Biochemist: How does our starting nanobody sit on its target, the bulb-type lectin domain of the putative Arabidopsis receptor-like kinase At1g61610?

Target: SNSFTRNHTIREGDSLISEDESFELGFFTPKNSTLRYVGIWYKNIEPQTVVWVANREKPLLDHKGALKIADDGNLVIVNGQNETIWSTNVEPESNNTVAVLFKTGDLVLCSDSDRRKWYWES

Nanobody: EVQLVESGGGLVQPGRSLTLSCAASGFTFSTYIMGWYRQAPGKQRELVAAIVKSTGMSADSVKGRFTISRDNAKNSIYLQMNSLRPEDTALYYCARLPPFDPDEDIVWGQGTQVTVSS

Backbone model:
Amino acid sequence: SNSFTRNHTIREGDSLISEDESFELGFFTPKNSTLRYVGIWYKNIEPQTVVWVANREKPLLDHKGALKIADDGNLVIVNGQNETIWSTNVEPESNNTVAVLFKTGDLVLCSDSDRRKWYWES
Amino acid sequence: EVQLVESGGGLVQPGRSLTLSCAASGFTFSTYIMGWYRQAPGKQRELVAAIVKSTGMSADSVKGRFTISRDNAKNSIYLQMNSLRPEDTALYYCARLPPFDPDEDIVWGQGTQVTVSS
């Protein structure tokens, strides 16, 4: 799947895959680190080549994080105690939003009813 | 040469506090993520706290009791340890964590022993 809405939560082991299967979004630990991040990388390139990181300034310290759409429609990362550690911090016109991973490697938060209406992009 | 030198460990009674210090040299201190790890006998080394720029985070096992901080002018990080318990007994390591570029390794200090005992 290349998108998700409020009815789905991305956790450890889950991912989004762009429609052309070039990019993957999920949880990772950088080489030679013990910190956990959400990012986008080239799906079929080794070694893992990360092109974007969401929670660069506030890593997770364990594997209990989740990526989800909050009640206000923002895309957020929460830790194992359900505290928000990262957010798109936008004001969507409604909370009916969708996160979409495009074949360009961009992650976009947009209206689910009109996907041409972009609220945020990576 | 990159160096991390821990200090402040010792023997303390349960319920007391202790502050660990780590002095860093040989690199541009303010640009690196820094952390405190600990290793108890027979256990794997575990992350207890990390700091990105000025934002400190503590592992669940020590949340509310241990706080990491940094002073870029002194090239130092600190670990404030409150309400110490016998299970906190361990060798505590300062660490410099690499950026997202995979060409760098974690740099470890020599460690400072903390023993919590009656």

Structural biologist: All structures and outcomes here are computed predictions rather than measurements. Numbering each chain sequentially, CDR3 lies along target Lys31 and Asn32, with its Phe100 against a patch around target Pro30. CDR2 covers the target loop from Glu57 to Leu61, while binder Ile33 and Leu97 meet target Leu35.

Biochemist: Take binder edits Pro102→Gln and Glu104→Thr. The proline touches target Lys31, and the glutamate's backbone hydrogen-bonds to target Asn32.

Structural biologist: Predicted affinity holds level. Gln102 makes no lasting contact, but binder Asp103 pairs with Lys31, perhaps compensating. Thr104 keeps the backbone bond.

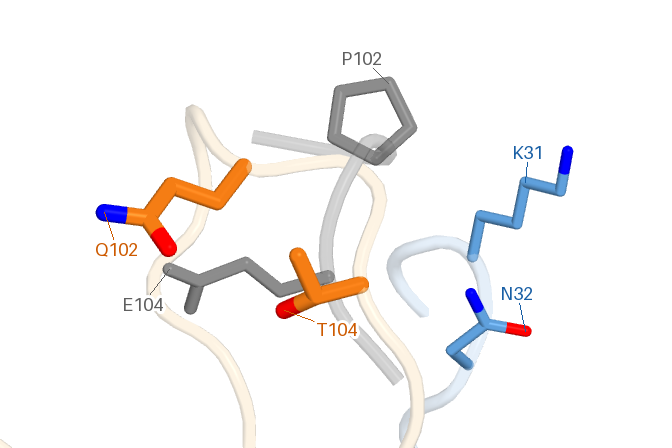
Pro102→Gln and Glu104→Thr beside target Lys31 and Asn32, with old side chains gray, new ones orange and target residues blue. Here and below, any dashes link polar atoms that lie close in one sampled model; the text goes by what most predictions agree on, which may be fewer bonds.

Biochemist: What about Pro102→Ser with Ile106→Asp? The isoleucine rests against target Asn32.

Structural biologist: Predicted affinity falls sharply. Both new residues only graze the target, and binder Tyr37 loses its hydrogen bond to target Thr34. The framework may shift, though neither edit can be blamed alone.

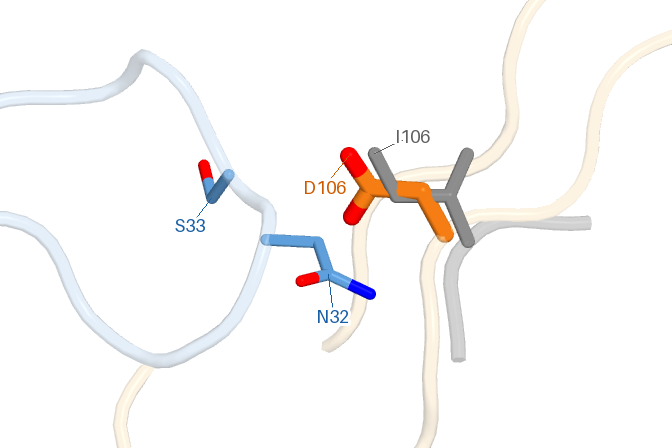
Ile106→Asp near target Asn32 and Ser33.

Biochemist: And Thr55→Pro with Met57→Gln? Both originals touch target Lys58, the methionine also reaching Pro59 and Leu61.

Structural biologist: There is little change in predicted affinity. Pro55 hardly reaches Lys58, but Gln57 lies against Lys58 and Leu61 and hydrogen-bonds to Pro59's backbone, plausibly standing in for methionine.

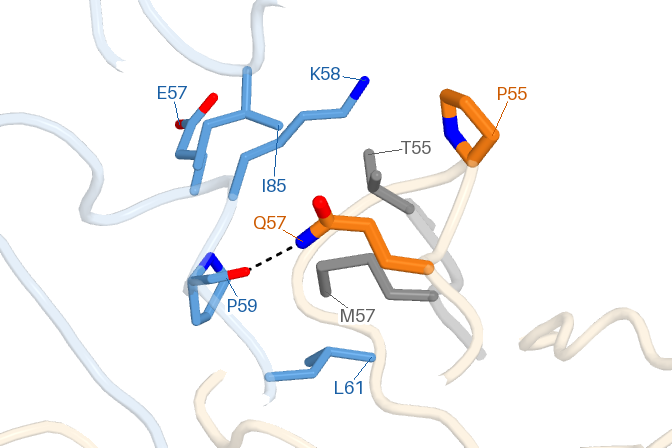
Thr55→Pro and Met57→Gln by target Lys58, Pro59 and Leu61.

Biochemist: Suppose we combine Met57→Gly with Thr31→Ser, whose threonine has no regular target contact?

Structural biologist: Predicted affinity falls steeply, and no reliable pose emerges. Losing methionine's packing is a likely cause, but this variant cannot separate the edits.

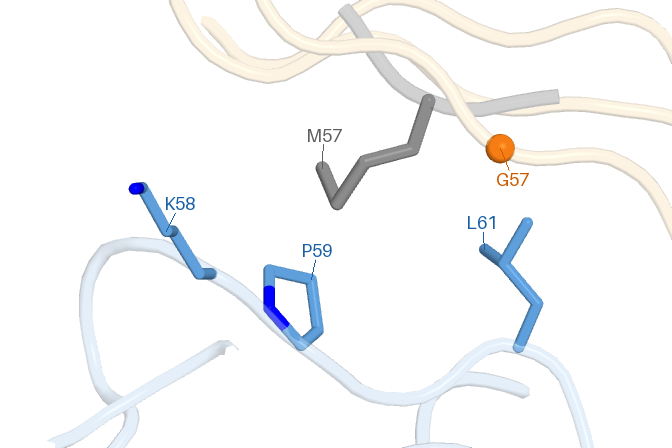
Met57→Gly with target Lys58, Pro59 and Leu61.

Biochemist: How about Ser58→Leu and Glu104→Tyr? The serine skims target Leu61, and the glutamate makes that backbone bond.

Structural biologist: This brings a large fall in predicted affinity. The binder cannot be placed confidently, so contacts offer no explanation.

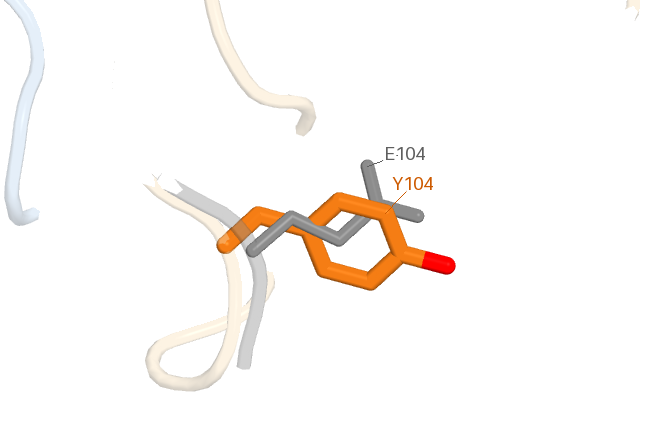
Glu104→Tyr, with no target residue near enough to draw.

Biochemist: And Thr55→Trp alone, where threonine leans on target Lys58?

Structural biologist: Predicted affinity falls. Tryptophan still touches Lys58, but binder Met57 no longer does, suggesting that the big ring disturbs its neighbour.

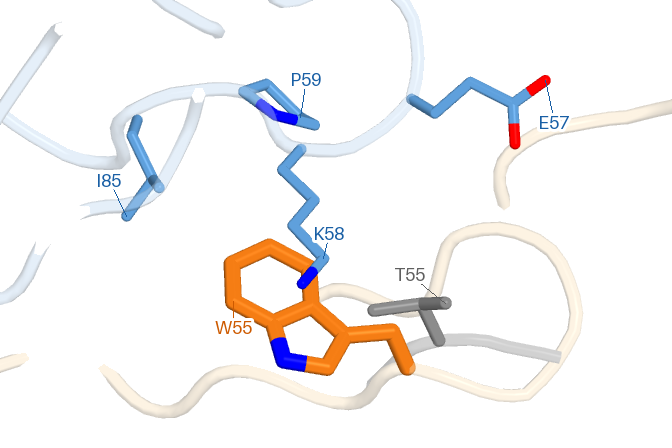
Thr55→Trp among target Glu57, Lys58, Pro59 and Ile85.

Biochemist: What does Met57→Gly do by itself, at the residue spanning target Lys58, Pro59 and Leu61?

Structural biologist: Predicted affinity falls a long way, leaving no dependable pose. This edit alone suffices, probably because glycine offers that loop no side chain and may loosen CDR2.

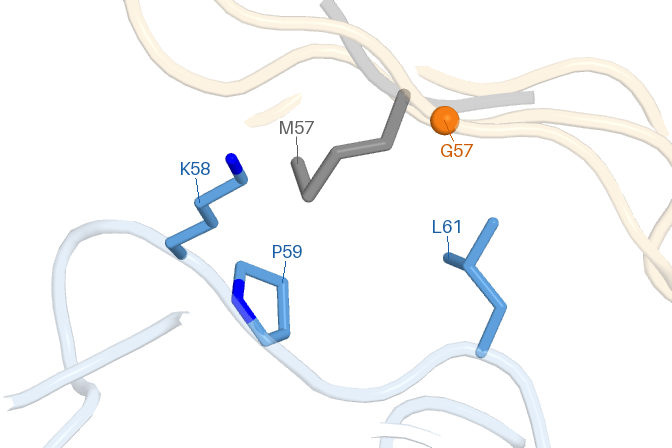
Met57→Gly opposite target Lys58, Pro59 and Leu61.

Biochemist: Then Met57→Ala at that same site, with Phe29→Val? The phenylalanine has no consistent target contact.

Structural biologist: Again predicted affinity falls heavily, and the placement is uncertain. Alanine may be too short for the loop, although Val29 could also unsettle CDR1.

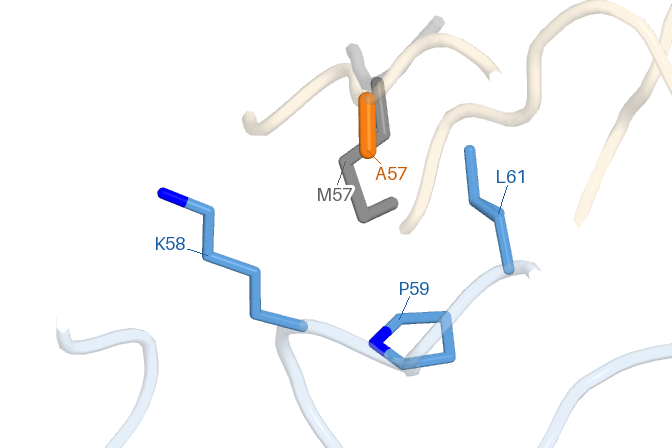
Met57→Ala beside target Lys58, Pro59 and Leu61.

Biochemist: Consider Thr55→Met, by target Lys58, with Phe100→Leu. That ring contacts target Pro30, Tyr37, Val53 and Arg56.

Structural biologist: Predicted affinity stays about the same, so the starting design remains the incumbent. Both replacements keep their partners, suggesting that position 100 needs no aromatic ring.

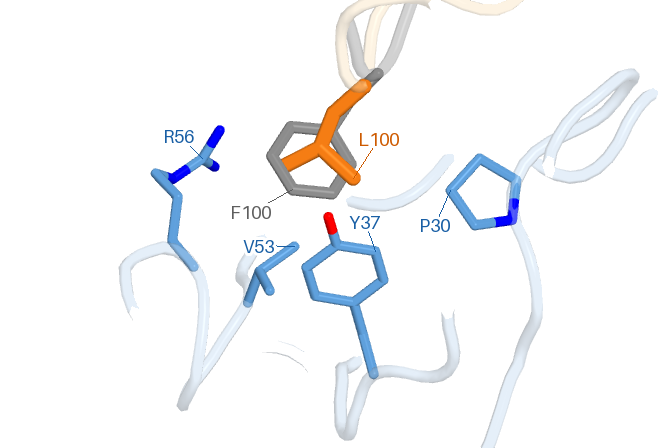
Phe100→Leu amid target Pro30, Tyr37, Val53 and Arg56.

Biochemist: What of Val52→Asn and Leu97→Trp? The valine sits on target Glu57 and Pro59, the leucine on target Leu35.

Structural biologist: The variant's predicted affinity falls greatly, with no trustworthy pose. Added polarity at 52 or bulk at 97 could be responsible.

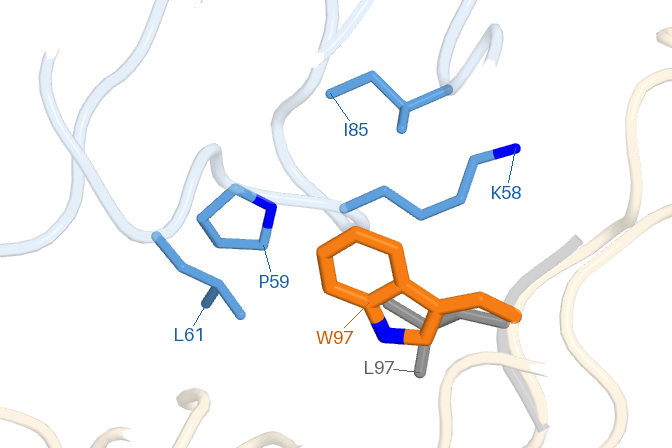
Leu97→Trp, with the old binder overlaid on the new pose, near target Lys58, Pro59, Leu61 and Ile85.

Biochemist: And Leu97→Ile with Phe100→Val, at the residues touching target Leu35 and the Pro30 patch?

Structural biologist: Predicted affinity rises, making this the incumbent. Ile97 keeps Leu35, while Val100 meets target Phe28, Pro30, Tyr37 and Val53. Compact, branched side chains may fit more snugly, though the credit cannot be divided.

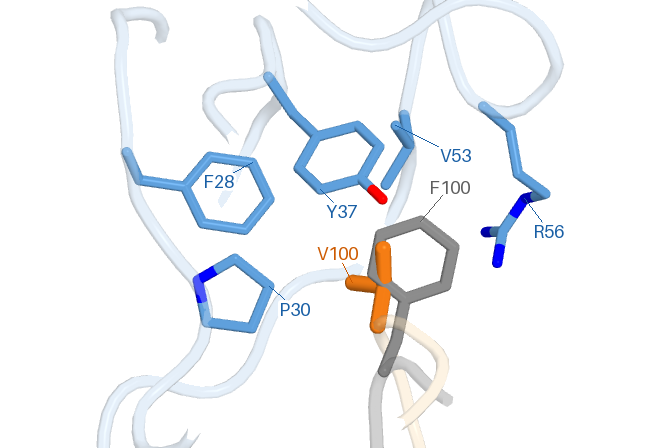
Phe100→Val among target Phe28, Pro30, Tyr37, Val53 and Arg56.

Biochemist: On that background, what about Glu104→Asp and Ile106→Met? The glutamate's backbone bonds to target Asn32, which the isoleucine now only brushes.

Structural biologist: Predicted affinity rises slightly, and both edits carry forward. Asp104 keeps the bond and Met106 merely grazes target Asn32 and Ser33, so the contacts leave the gain unexplained.

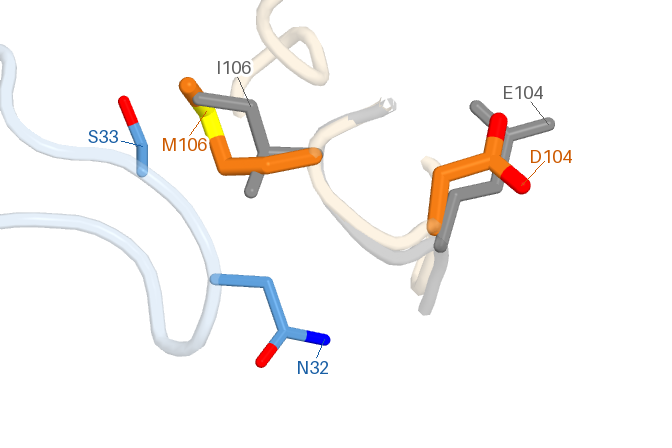
Glu104→Asp and Ile106→Met by target Asn32 and Ser33.

Biochemist: Binder Asp105 also hydrogen-bonds to Asn32. What happens with Asp105→Pro?

Structural biologist: Predicted affinity is essentially unchanged, and the incumbent stays. Proline loses the bond, but binder Asp103 forms one to Asn32, possibly offsetting the loss.

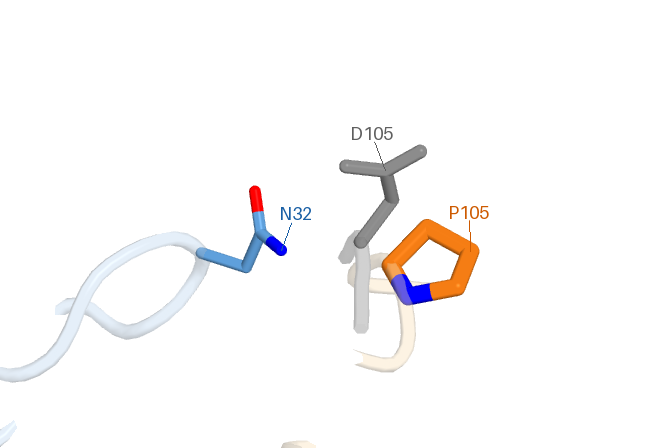
Asp105→Pro next to target Asn32.

Biochemist: And Met57→Ile, where methionine still covers target Lys58, Pro59 and Leu61?

Structural biologist: Predicted affinity hardly moves, so methionine is retained. Isoleucine touches the same residues, apparently supplying enough nonpolar bulk.

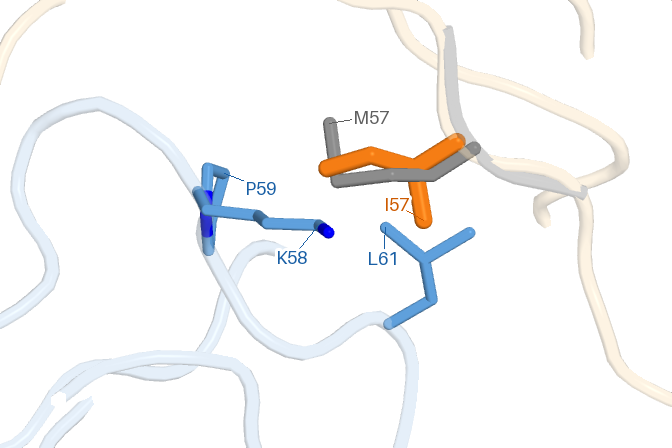
Met57→Ile against target Lys58, Pro59 and Leu61.

Biochemist: What about Pro99→Asp? That proline has no persistent target contact.

Structural biologist: A slight rise in predicted affinity makes this the incumbent. Asp99 forms a salt bridge with target Arg56, and that charge pairing probably explains the gain.

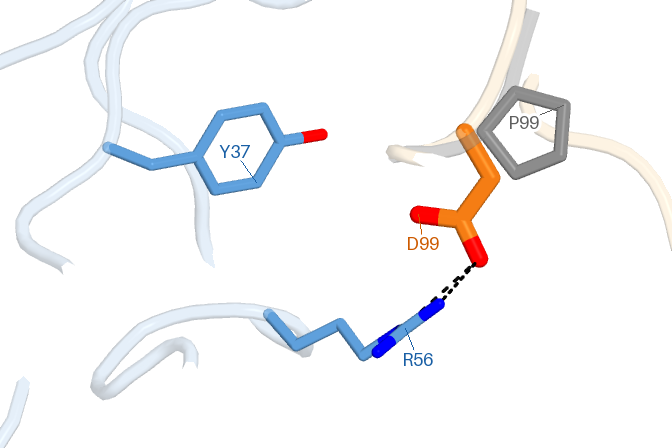
Pro99→Asp near target Tyr37 and Arg56.

Biochemist: And Ile97→Phe, where isoleucine rests on target Leu35?

Structural biologist: Predicted affinity falls sharply. Phe97 still touches Leu35, but binder Tyr37 loses packing against target Thr34, binder Thr55 leaves target Lys58, and binder Lys63 loses a hydrogen bond to target Gln81. The larger ring seems to reseat the binder.

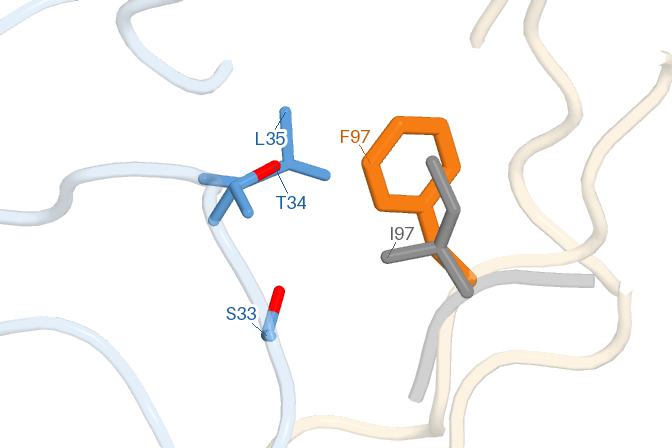
Ile97→Phe beside target Ser33, Thr34 and Leu35.

Biochemist: Which design comes out best overall?

Structural biologist: The one carrying Leu97→Ile, Pro99→Asp, Phe100→Val, Glu104→Asp and Ile106→Met. Its predicted affinity is far above the starting design's, and its interface is confidently modelled.

Final sequence: EVQLVESGGGLVQPGRSLTLSCAASGFTFSTYIMGWYRQAPGKQRELVAAIVKSTGMSADSVKGRFTISRDNAKNSIYLQMNSLRPEDTALYYCARIPDVDPDDDMVWGQGTQVTVSS

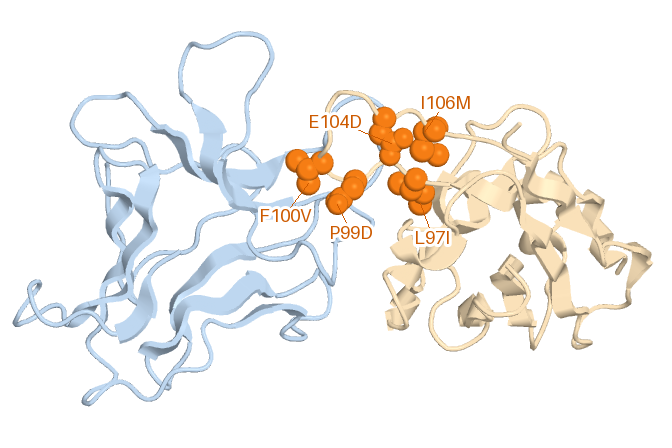
The whole final complex, with the target pale blue, the binder pale orange and side chains differing from the start as orange spheres.

Biochemist: So what does this target want from a binder?

Structural biologist: The predictions favor compact nonpolar side chains at binder positions 97 and 100, facing target Leu35 and the Phe28–Pro30–Val53 patch, plus an aspartate at 99 for target Arg56. Position 57 needs enough side chain to cover the target's Lys58–Leu61 stretch: methionine, isoleucine or, in a paired variant, glutamine.

Target Asn32 takes hydrogen bonds from binder Asp105, which appears replaceable, and from the backbone at 104. Binder Tyr37 bonds to target Thr34 and binder Lys53 pairs with target Glu57, though no variant tests either.

The predictions argue against glycine at 57, tryptophan at 55 and aromatic bulk at 97. Alanine at 57, asparagine at 52, leucine at 58, tyrosine at 104 and aspartate at 106 are suspect too, but only on evidence from paired edits.